Reshaping a minibinder against a MIP18 family-like protein

The surface we are looking at belongs to a MIP18 family-like domain-containing protein from Chloroflexota. It consists of a loop near the start of the chain and the helix beside it, and an 85-residue minibinder covers both with a sheet of four strands.

Here is the target, which may be one domain of a larger protein: MNTRDVEQKLRHVIDPELGIDIVSLGLVYGIEVEGEDVHIAMTTTSPQCPMGEALVGMVESVLEYGERDGTTSVEVVFDPPWDVRMADMAALRQLGLVPR

And here is the starting binder: GEPEENEEKLKEILEKIKEAIENDDDEALIELVKELKKLKLPPYSYYPLEVDGDKYFLFIKVREGFVFVNINSIITGKLKRFKVQ

Backbone model:
Amino acid sequence: MNTRDVEQKLRHVIDPELGIDIVSLGLVYGIEVEGEDVHIAMTTTSPQCPMGEALVGMVESVLEYGERDGTTSVEVVFDPPWDVRMADMAALRQLGLVPR
Amino acid sequence: GEPEENEEKLKEILEKIKEAIENDDDEALIELVKELKKLKLPPYSYYPLEVDGDKYFLFIKVREGFVFVNINSIITGKLKRFKVQ
């Protein structure tokens, strides 16, 4: 499994507040693949997000689904603070923050 | 007491939600979300569900007389959203 495969799996994880996947929102700050082991650096839309634990659980679930022998580690970071402009253009349009 | 009854009803509704997901029965899901509204729920909660070998996350948000429910399939990325007043 490479970083592109990991990214595609992470697109299945939907932020429950915004209804958009965490990759498109720019919440995934880093993906490292070392052999079978995967390390994710990610954030939430705010440090006070009540769904942060759920998001970590979803990331762990999507990456550990199937017959992978490696470990998954998820680091939640808040530096830099997430800003909605980190989202990709399609996500910004869906949020109504740019013209169609 | 009342917390035990509420929790017992929630368990029953969650089992019916799993059946509705398995059957791809959106009409049943809408009715079950209306049943969730009748419960005294926290502002945010989530429930991992396993349905026929697939994993889902059920999110419930209660705000200003509305109940919002997201059902996210981790395996497929499919999202269903419901809003009940």

Every structure and effect we will see comes from computation, so take them as plausible predictions that no experiment has checked. Each variant is compared with the parent sequence, meaning the best design so far. Mutations are always in the binder.

Here's what leucine in place of Phe57 is predicted to do: it lowers affinity. The phenylalanine, on the second strand, rests against Met58 in the target's helix. With leucine, the model cannot place the binder reliably. Both side chains are hydrophobic, so the broader ring probably covers the methionine better.

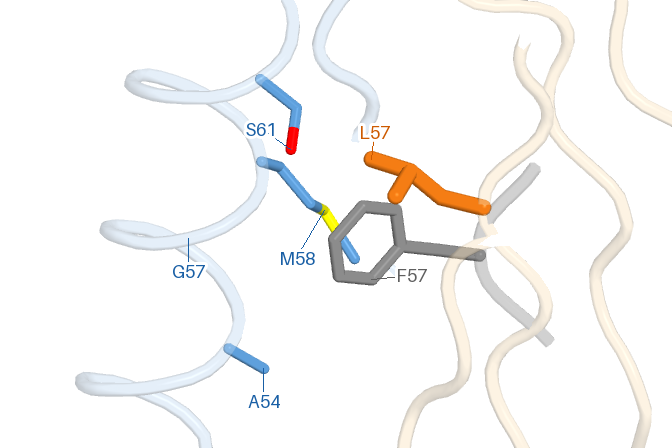
Leucine in place of Phe57 near the target's Gly57 and Met58, with the old side chain gray, the new one orange and target residues blue. Here and below, any dashes link polar atoms that lie close in one sampled model; only those that persist from model to model count as bonds in the text.

Predicted affinity after glutamate in place of Phe59: sharply reduced. This ring, on the same strand, touches the target's Pro16, Met51, Ala54 and Met58, spanning loop and helix. The variant finds no convincing binding position, likely because burying a charge among nonpolar groups is costly.

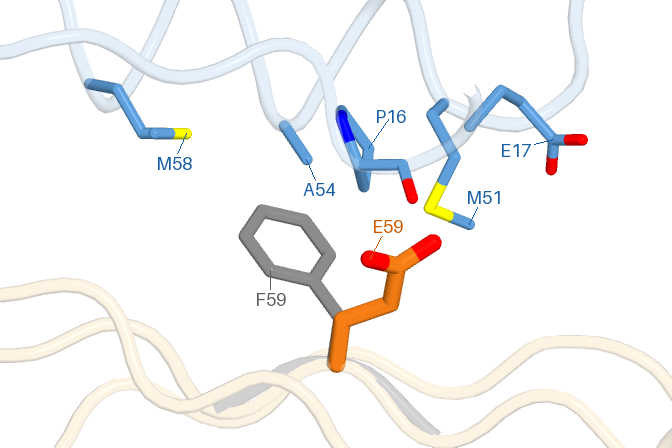
Glutamate in place of Phe59, overlaid on the earlier design's pose, with the target's Pro16, Met51, Ala54 and Met58.

It seems that phenylalanine in place of Leu79 is favorable to predicted binding. From the fourth strand, leucine touches the target's Ile14, while the ring reaches Gly19 too. Glycine has no side chain, so a flat ring can lie close to it. The binder's Arg81 also gains hydrogen bonds to the backbone of the target's Pro16 and Glu17. This variant becomes the parent sequence.

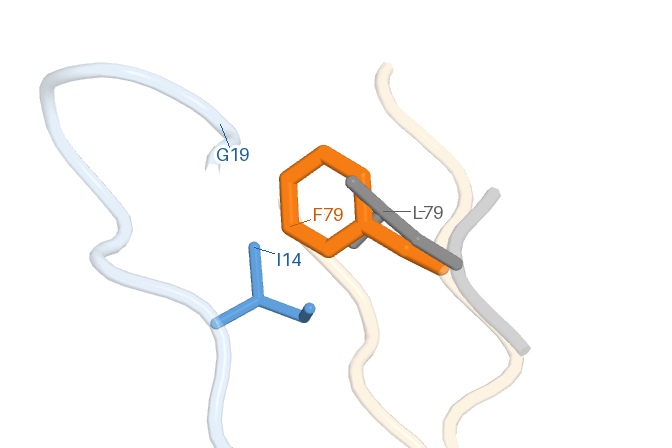
Phenylalanine in place of Leu79, beside the target's Ile14 and Gly19.

The variant with tryptophan in place of Asn70 is expected to bind less tightly than the parent sequence. The asparagine, on the third strand, hydrogen-bonds to the backbone of the target's Pro16. With tryptophan the complex becomes uncertain, perhaps because so large a ring crowds the loop.

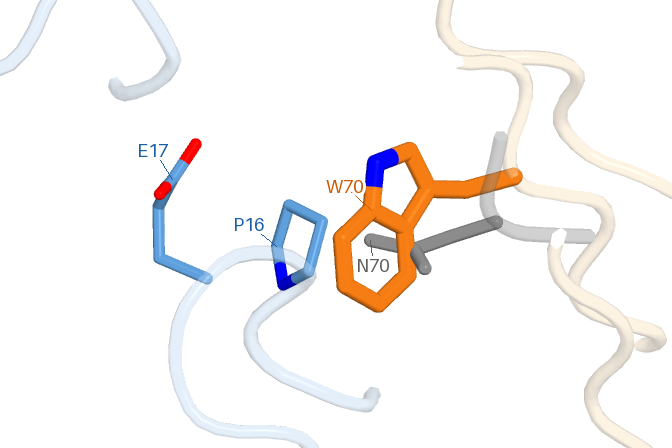
Tryptophan in place of Asn70, near the target's Pro16 and Glu17.

The bottom line on leucine in place of Phe59, tyrosine in place of Asn72 and tyrosine in place of Arg81: much poorer predicted binding. In the parent sequence, Phe59 covers the target's Pro16 and Met51. Asn72 hydrogen-bonds to the target backbone at His12 and Ile14, and Arg81 does so at Pro16 and Glu17. No dependable arrangement emerges for the variant, and we cannot assign the loss to any one mutation.

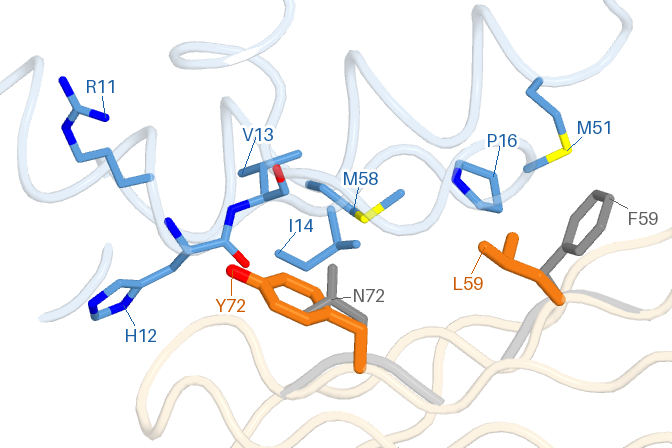
Tyrosine in place of Asn72 and leucine in place of Phe59, overlaid on the earlier pose, with the target's His12, Ile14, Pro16 and Met51.

Here's what asparagine in place of Lys61 does in the model: it leaves affinity about the same. The lysine, on the second strand, forms a salt bridge with the target's Glu17, which asparagine only grazes. The binder's Arg63 takes over that pairing, which may explain the even result. We keep the parent sequence.

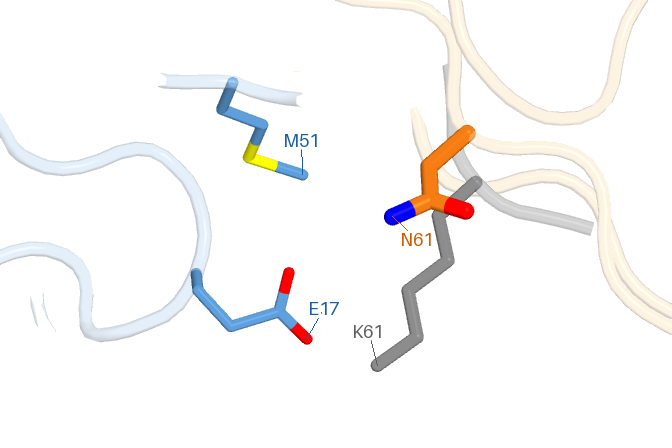
Asparagine in place of Lys61, with the target's Glu17 and Met51.

Computed affinity after asparagine in place of Tyr46, leucine in place of Thr76 and isoleucine in place of Phe79: greatly reduced. Tyr46, on the first strand, leans on the target's Ala54, Thr76 just brushes the target's His12, and Phe79 covers its Ile14 and Gly19. The variant's position is unresolved. Losing two aromatic rings is a plausible cause, though the mutations are not separated here.

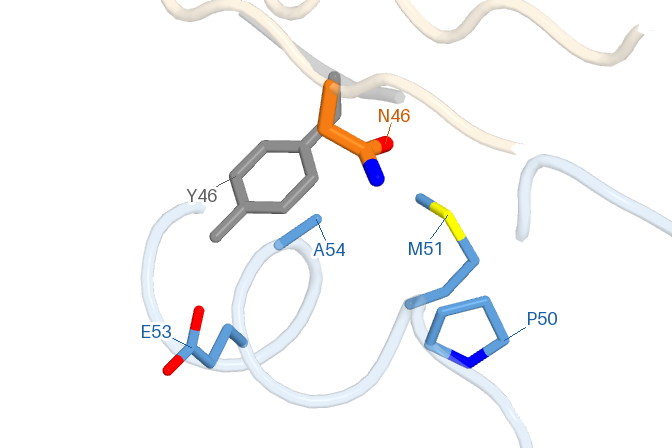
Asparagine in place of Tyr46, overlaid on the earlier pose, with the target's Pro50, Met51, Glu53 and Ala54.

It seems that methionine in place of Phe57, serine in place of Ile74 and leucine in place of Ile75 are together very unfavorable to modelled binding. Phe57 lies over the target's Gly57 and Met58. The isoleucines sit in a binder loop whose backbone hydrogen-bonds to the target's His12, with Ile74 against the target's Met58, Ser61 and Val62, and Ile75 against its Tyr65. The variant has no trustworthy fit, possibly because it disturbs so much of the contact along the helix.

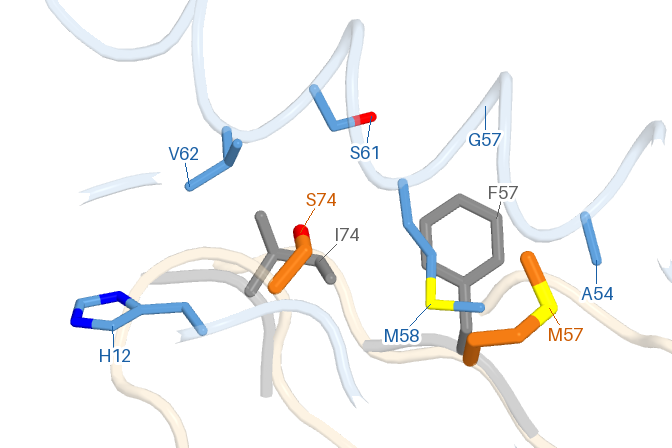
Serine in place of Ile74 and methionine in place of Phe57, overlaid on the earlier pose, with the target's Gly57, Met58, Ser61 and Val62.

The variant with alanine in place of Ile74 is predicted to bind far less tightly than the parent sequence. Again the binder fails to settle, and now a single mutation is responsible. Alanine retains the backbone groups that bond to the target's His12, so the likely loss is the hydrophobic bulk against its Met58, Ser61 and Val62.

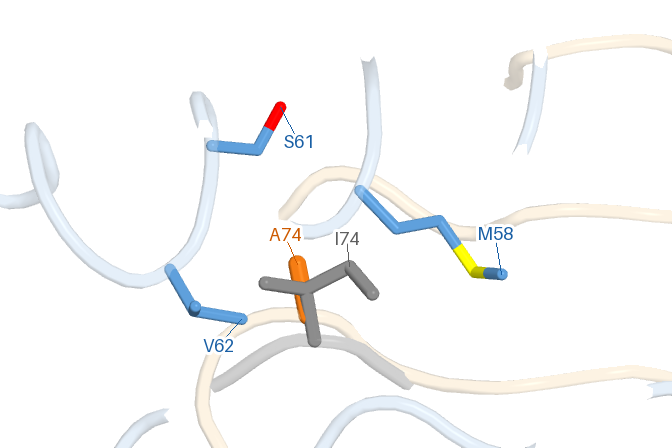
Alanine in place of Ile74, facing the target's Met58, Ser61 and Val62.

The bottom line on leucine in place of Phe59, asparagine in place of Ile74 and tryptophan in place of Phe79: far poorer computed binding. These positions cover the target's Pro16, Met58 and Ile14 respectively, and the model cannot dock the variant with any certainty. Given the alanine result, losing Ile74 could be enough, so we learn little about the other two mutations.

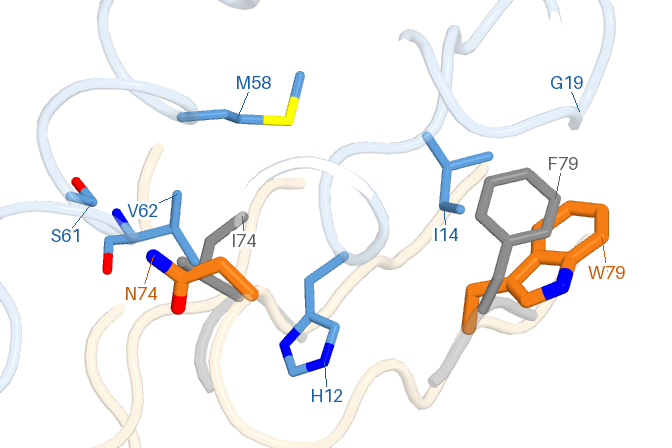
Asparagine in place of Ile74 and tryptophan in place of Phe79, overlaid on the earlier pose, with the target's Ile14, Gly19, Met58 and Val62.

Here's what methionine in place of Lys61 is expected to do: it raises affinity. The lysine's salt bridge to the target's Glu17 goes, and again the binder's Arg63 replaces it. Unlike asparagine, though, methionine settles against the target's Pro16. The binder apparently gains a nonpolar contact while keeping a charge pair, and this is our new parent sequence.

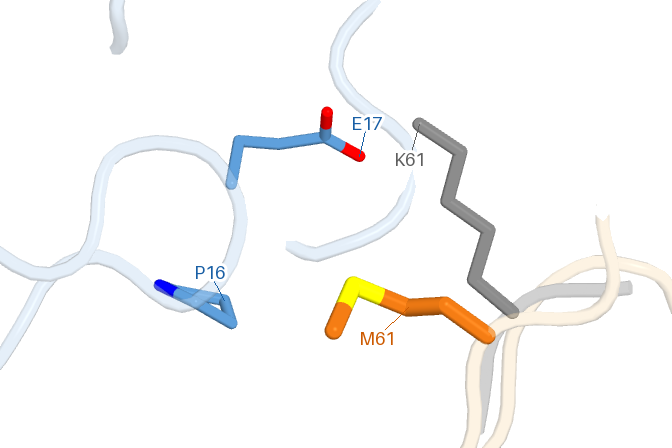
Methionine in place of Lys61, beside the target's Pro16 and Glu17.

Modelled affinity after threonine in place of Arg63: reduced. Threonine is short and uncharged, and makes no lasting contact where arginine paired with the target's Glu17. The binder's Arg81 also loses its hydrogen bond to the target's Pro16. With Lys61 gone, Arg63 seems to be needed as the glutamate's partner.

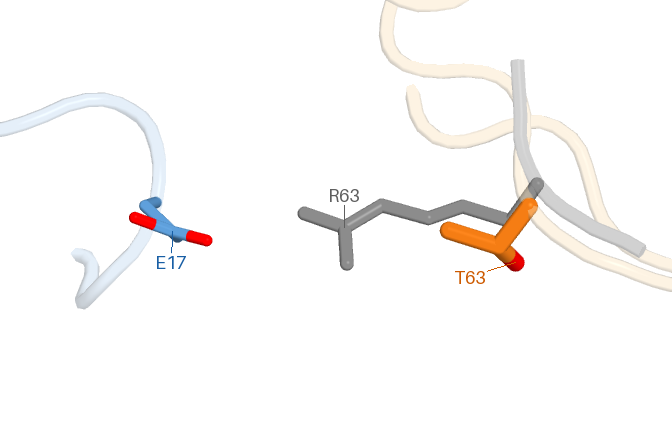
Threonine in place of Arg63, with the target's Glu17.

It seems that arginine in place of Tyr46 is strongly unfavorable to predicted binding. The tyrosine lies on the target's Ala54, and without it the binder's placement is in doubt. That small nonpolar patch probably suits a ring better than a flexible, charged chain, even with the target's Glu53 nearby.

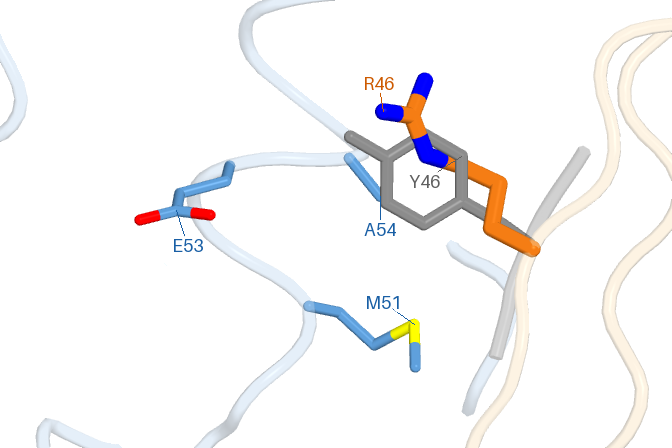
Arginine in place of Tyr46, near the target's Met51, Glu53 and Ala54.

The variant with isoleucine in place of Lys83 is computed to bind less tightly than the parent sequence. Neither side chain at this fourth-strand position keeps in touch with the target, so the contacts do not explain the result.

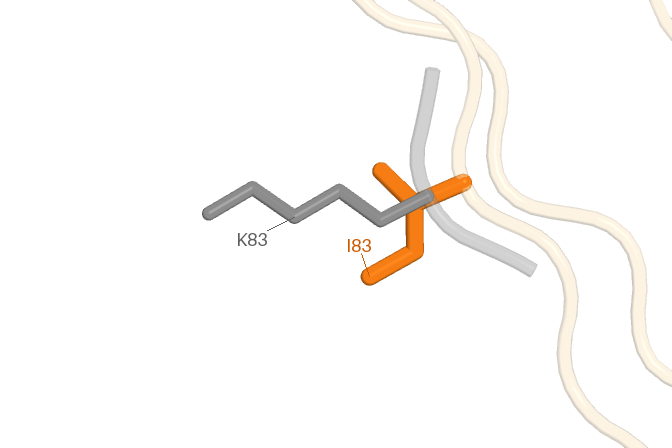
Isoleucine in place of Lys83, with no target residue close enough to be drawn.

The bottom line on valine in place of Gly77: much poorer expected binding. The glycine, at the start of the fourth strand, only skims the target's His12, yet the valine variant has no reliable binding geometry. A branched side chain may lack room here, or may strain a backbone shape that glycine permits.

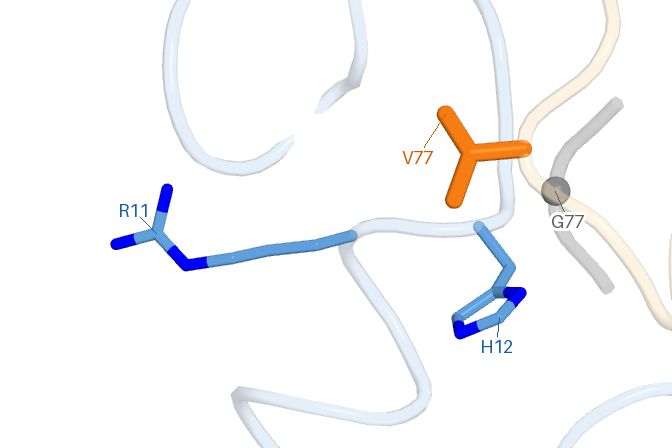
Valine in place of Gly77, near the target's Arg11 and His12.

Here's what methionine in place of Phe79 does to predicted affinity: it lowers it greatly. Methionine still touches the target's Ile14 and Gly19, so the contacts alone do not account for the drop. Since phenylalanine also outperforms leucine here, a flat, rigid ring may be what this spot prefers.

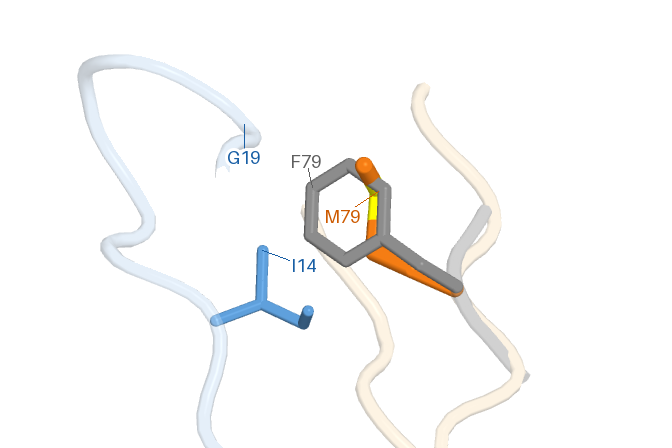
Methionine in place of Phe79, beside the target's Ile14 and Gly19.

Expected affinity after lysine in place of Ile75: essentially unchanged. The backbone hydrogen bond to the target's His12 survives, and lysine lies against the target's Tyr65 as isoleucine did, presumably using the nonpolar part of its chain. The backbone of the binder's Gly53 gains a hydrogen bond to that tyrosine, with no clear benefit. The parent sequence stays.

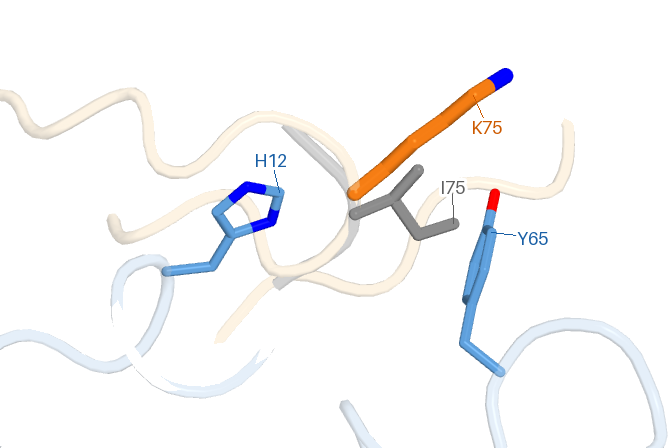
Lysine in place of Ile75, with the target's His12 and Tyr65.

It seems that methionine in place of Tyr44, threonine in place of Asn70 and lysine in place of Ile75 are together favorable to modelled binding. On the first strand, Met44 keeps the tyrosine's contact with the target's Pro50 and Met51 but gives up its hydrogen bond to Glu17. Thr70 trades a hydrogen bond to the backbone of the target's Pro16 for close contact with that residue, which the binder's Phe79 now reaches too. Lys75 keeps the isoleucine's contacts.

Snugger nonpolar cover for the proline may be the reason. Lysine alone makes little difference, but we cannot apportion the gain within this combination. All three mutations enter the parent sequence.

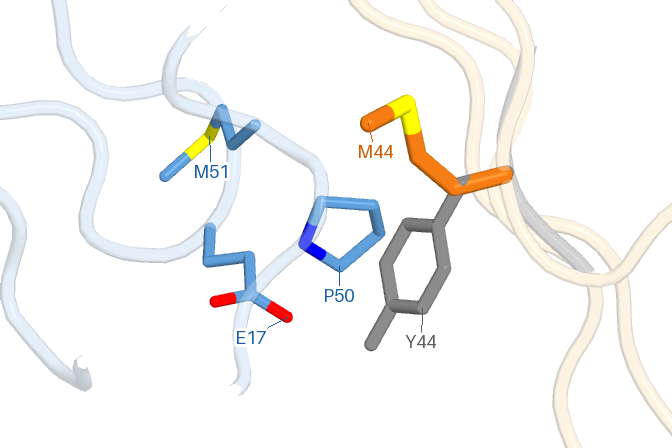
Methionine in place of Tyr44, with the target's Glu17, Pro50 and Met51.

The variant with tyrosine in place of Arg63, histidine in place of Asn72 and valine in place of Lys75 is predicted to bind far less tightly than the parent sequence. These mutations alter the partner of the target's Glu17, the side chain bonded to its backbone at His12 and Ile14, and the contact with its Tyr65. The model offers no credible complex. Removing Arg63 is costly in the threonine variant and may contribute here, but the individual effects are unknown.

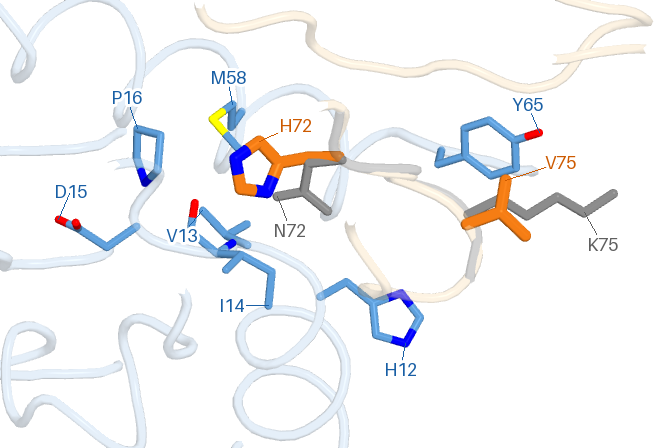
Histidine in place of Asn72 and valine in place of Lys75, overlaid on the earlier pose, with the target's His12, Ile14, Met58 and Tyr65.

The best design overall therefore carries Met44, Met61, Thr70, Lys75 and Phe79. It is predicted to bind far better than the starting binder, and its interface is modelled with confidence.

Its sequence is: GEPEENEEKLKEILEKIKEAIENDDDEALIELVKELKKLKLPPMSYYPLEVDGDKYFLFIMVREGFVFVTINSIKTGKFKRFKVQ

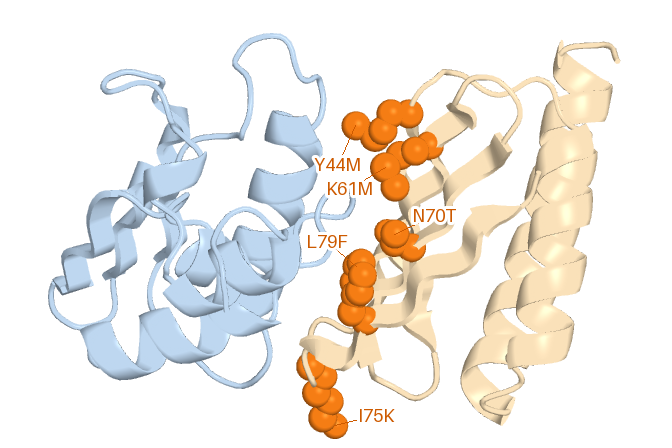
The whole final complex, with the target pale blue, the binder pale orange and side chains that differ from the start as orange spheres.

So what does this target want? Along its helix, the predictions favor substantial hydrophobic side chains: the binder's Tyr46 on the target's Ala54, and Phe57, Phe59 and Ile74 around the target's Met58. Over its loop, they favor an aromatic ring at binder position 79 against Ile14 and Gly19, methionine at 61 against Pro16, and a positive partner for Glu17, here the binder's Arg63.

The binder's Asn72 and Arg81 hydrogen-bond to that loop's backbone and look worth keeping, although neither is tested alone. Met44 and Thr70 are supported only in combination, and position 75 accepts either isoleucine or lysine. The predictions argue against charge at binder positions 46 and 59, smaller side chains at 57 and 74, a large ring at 70, and a branched residue in place of Gly77.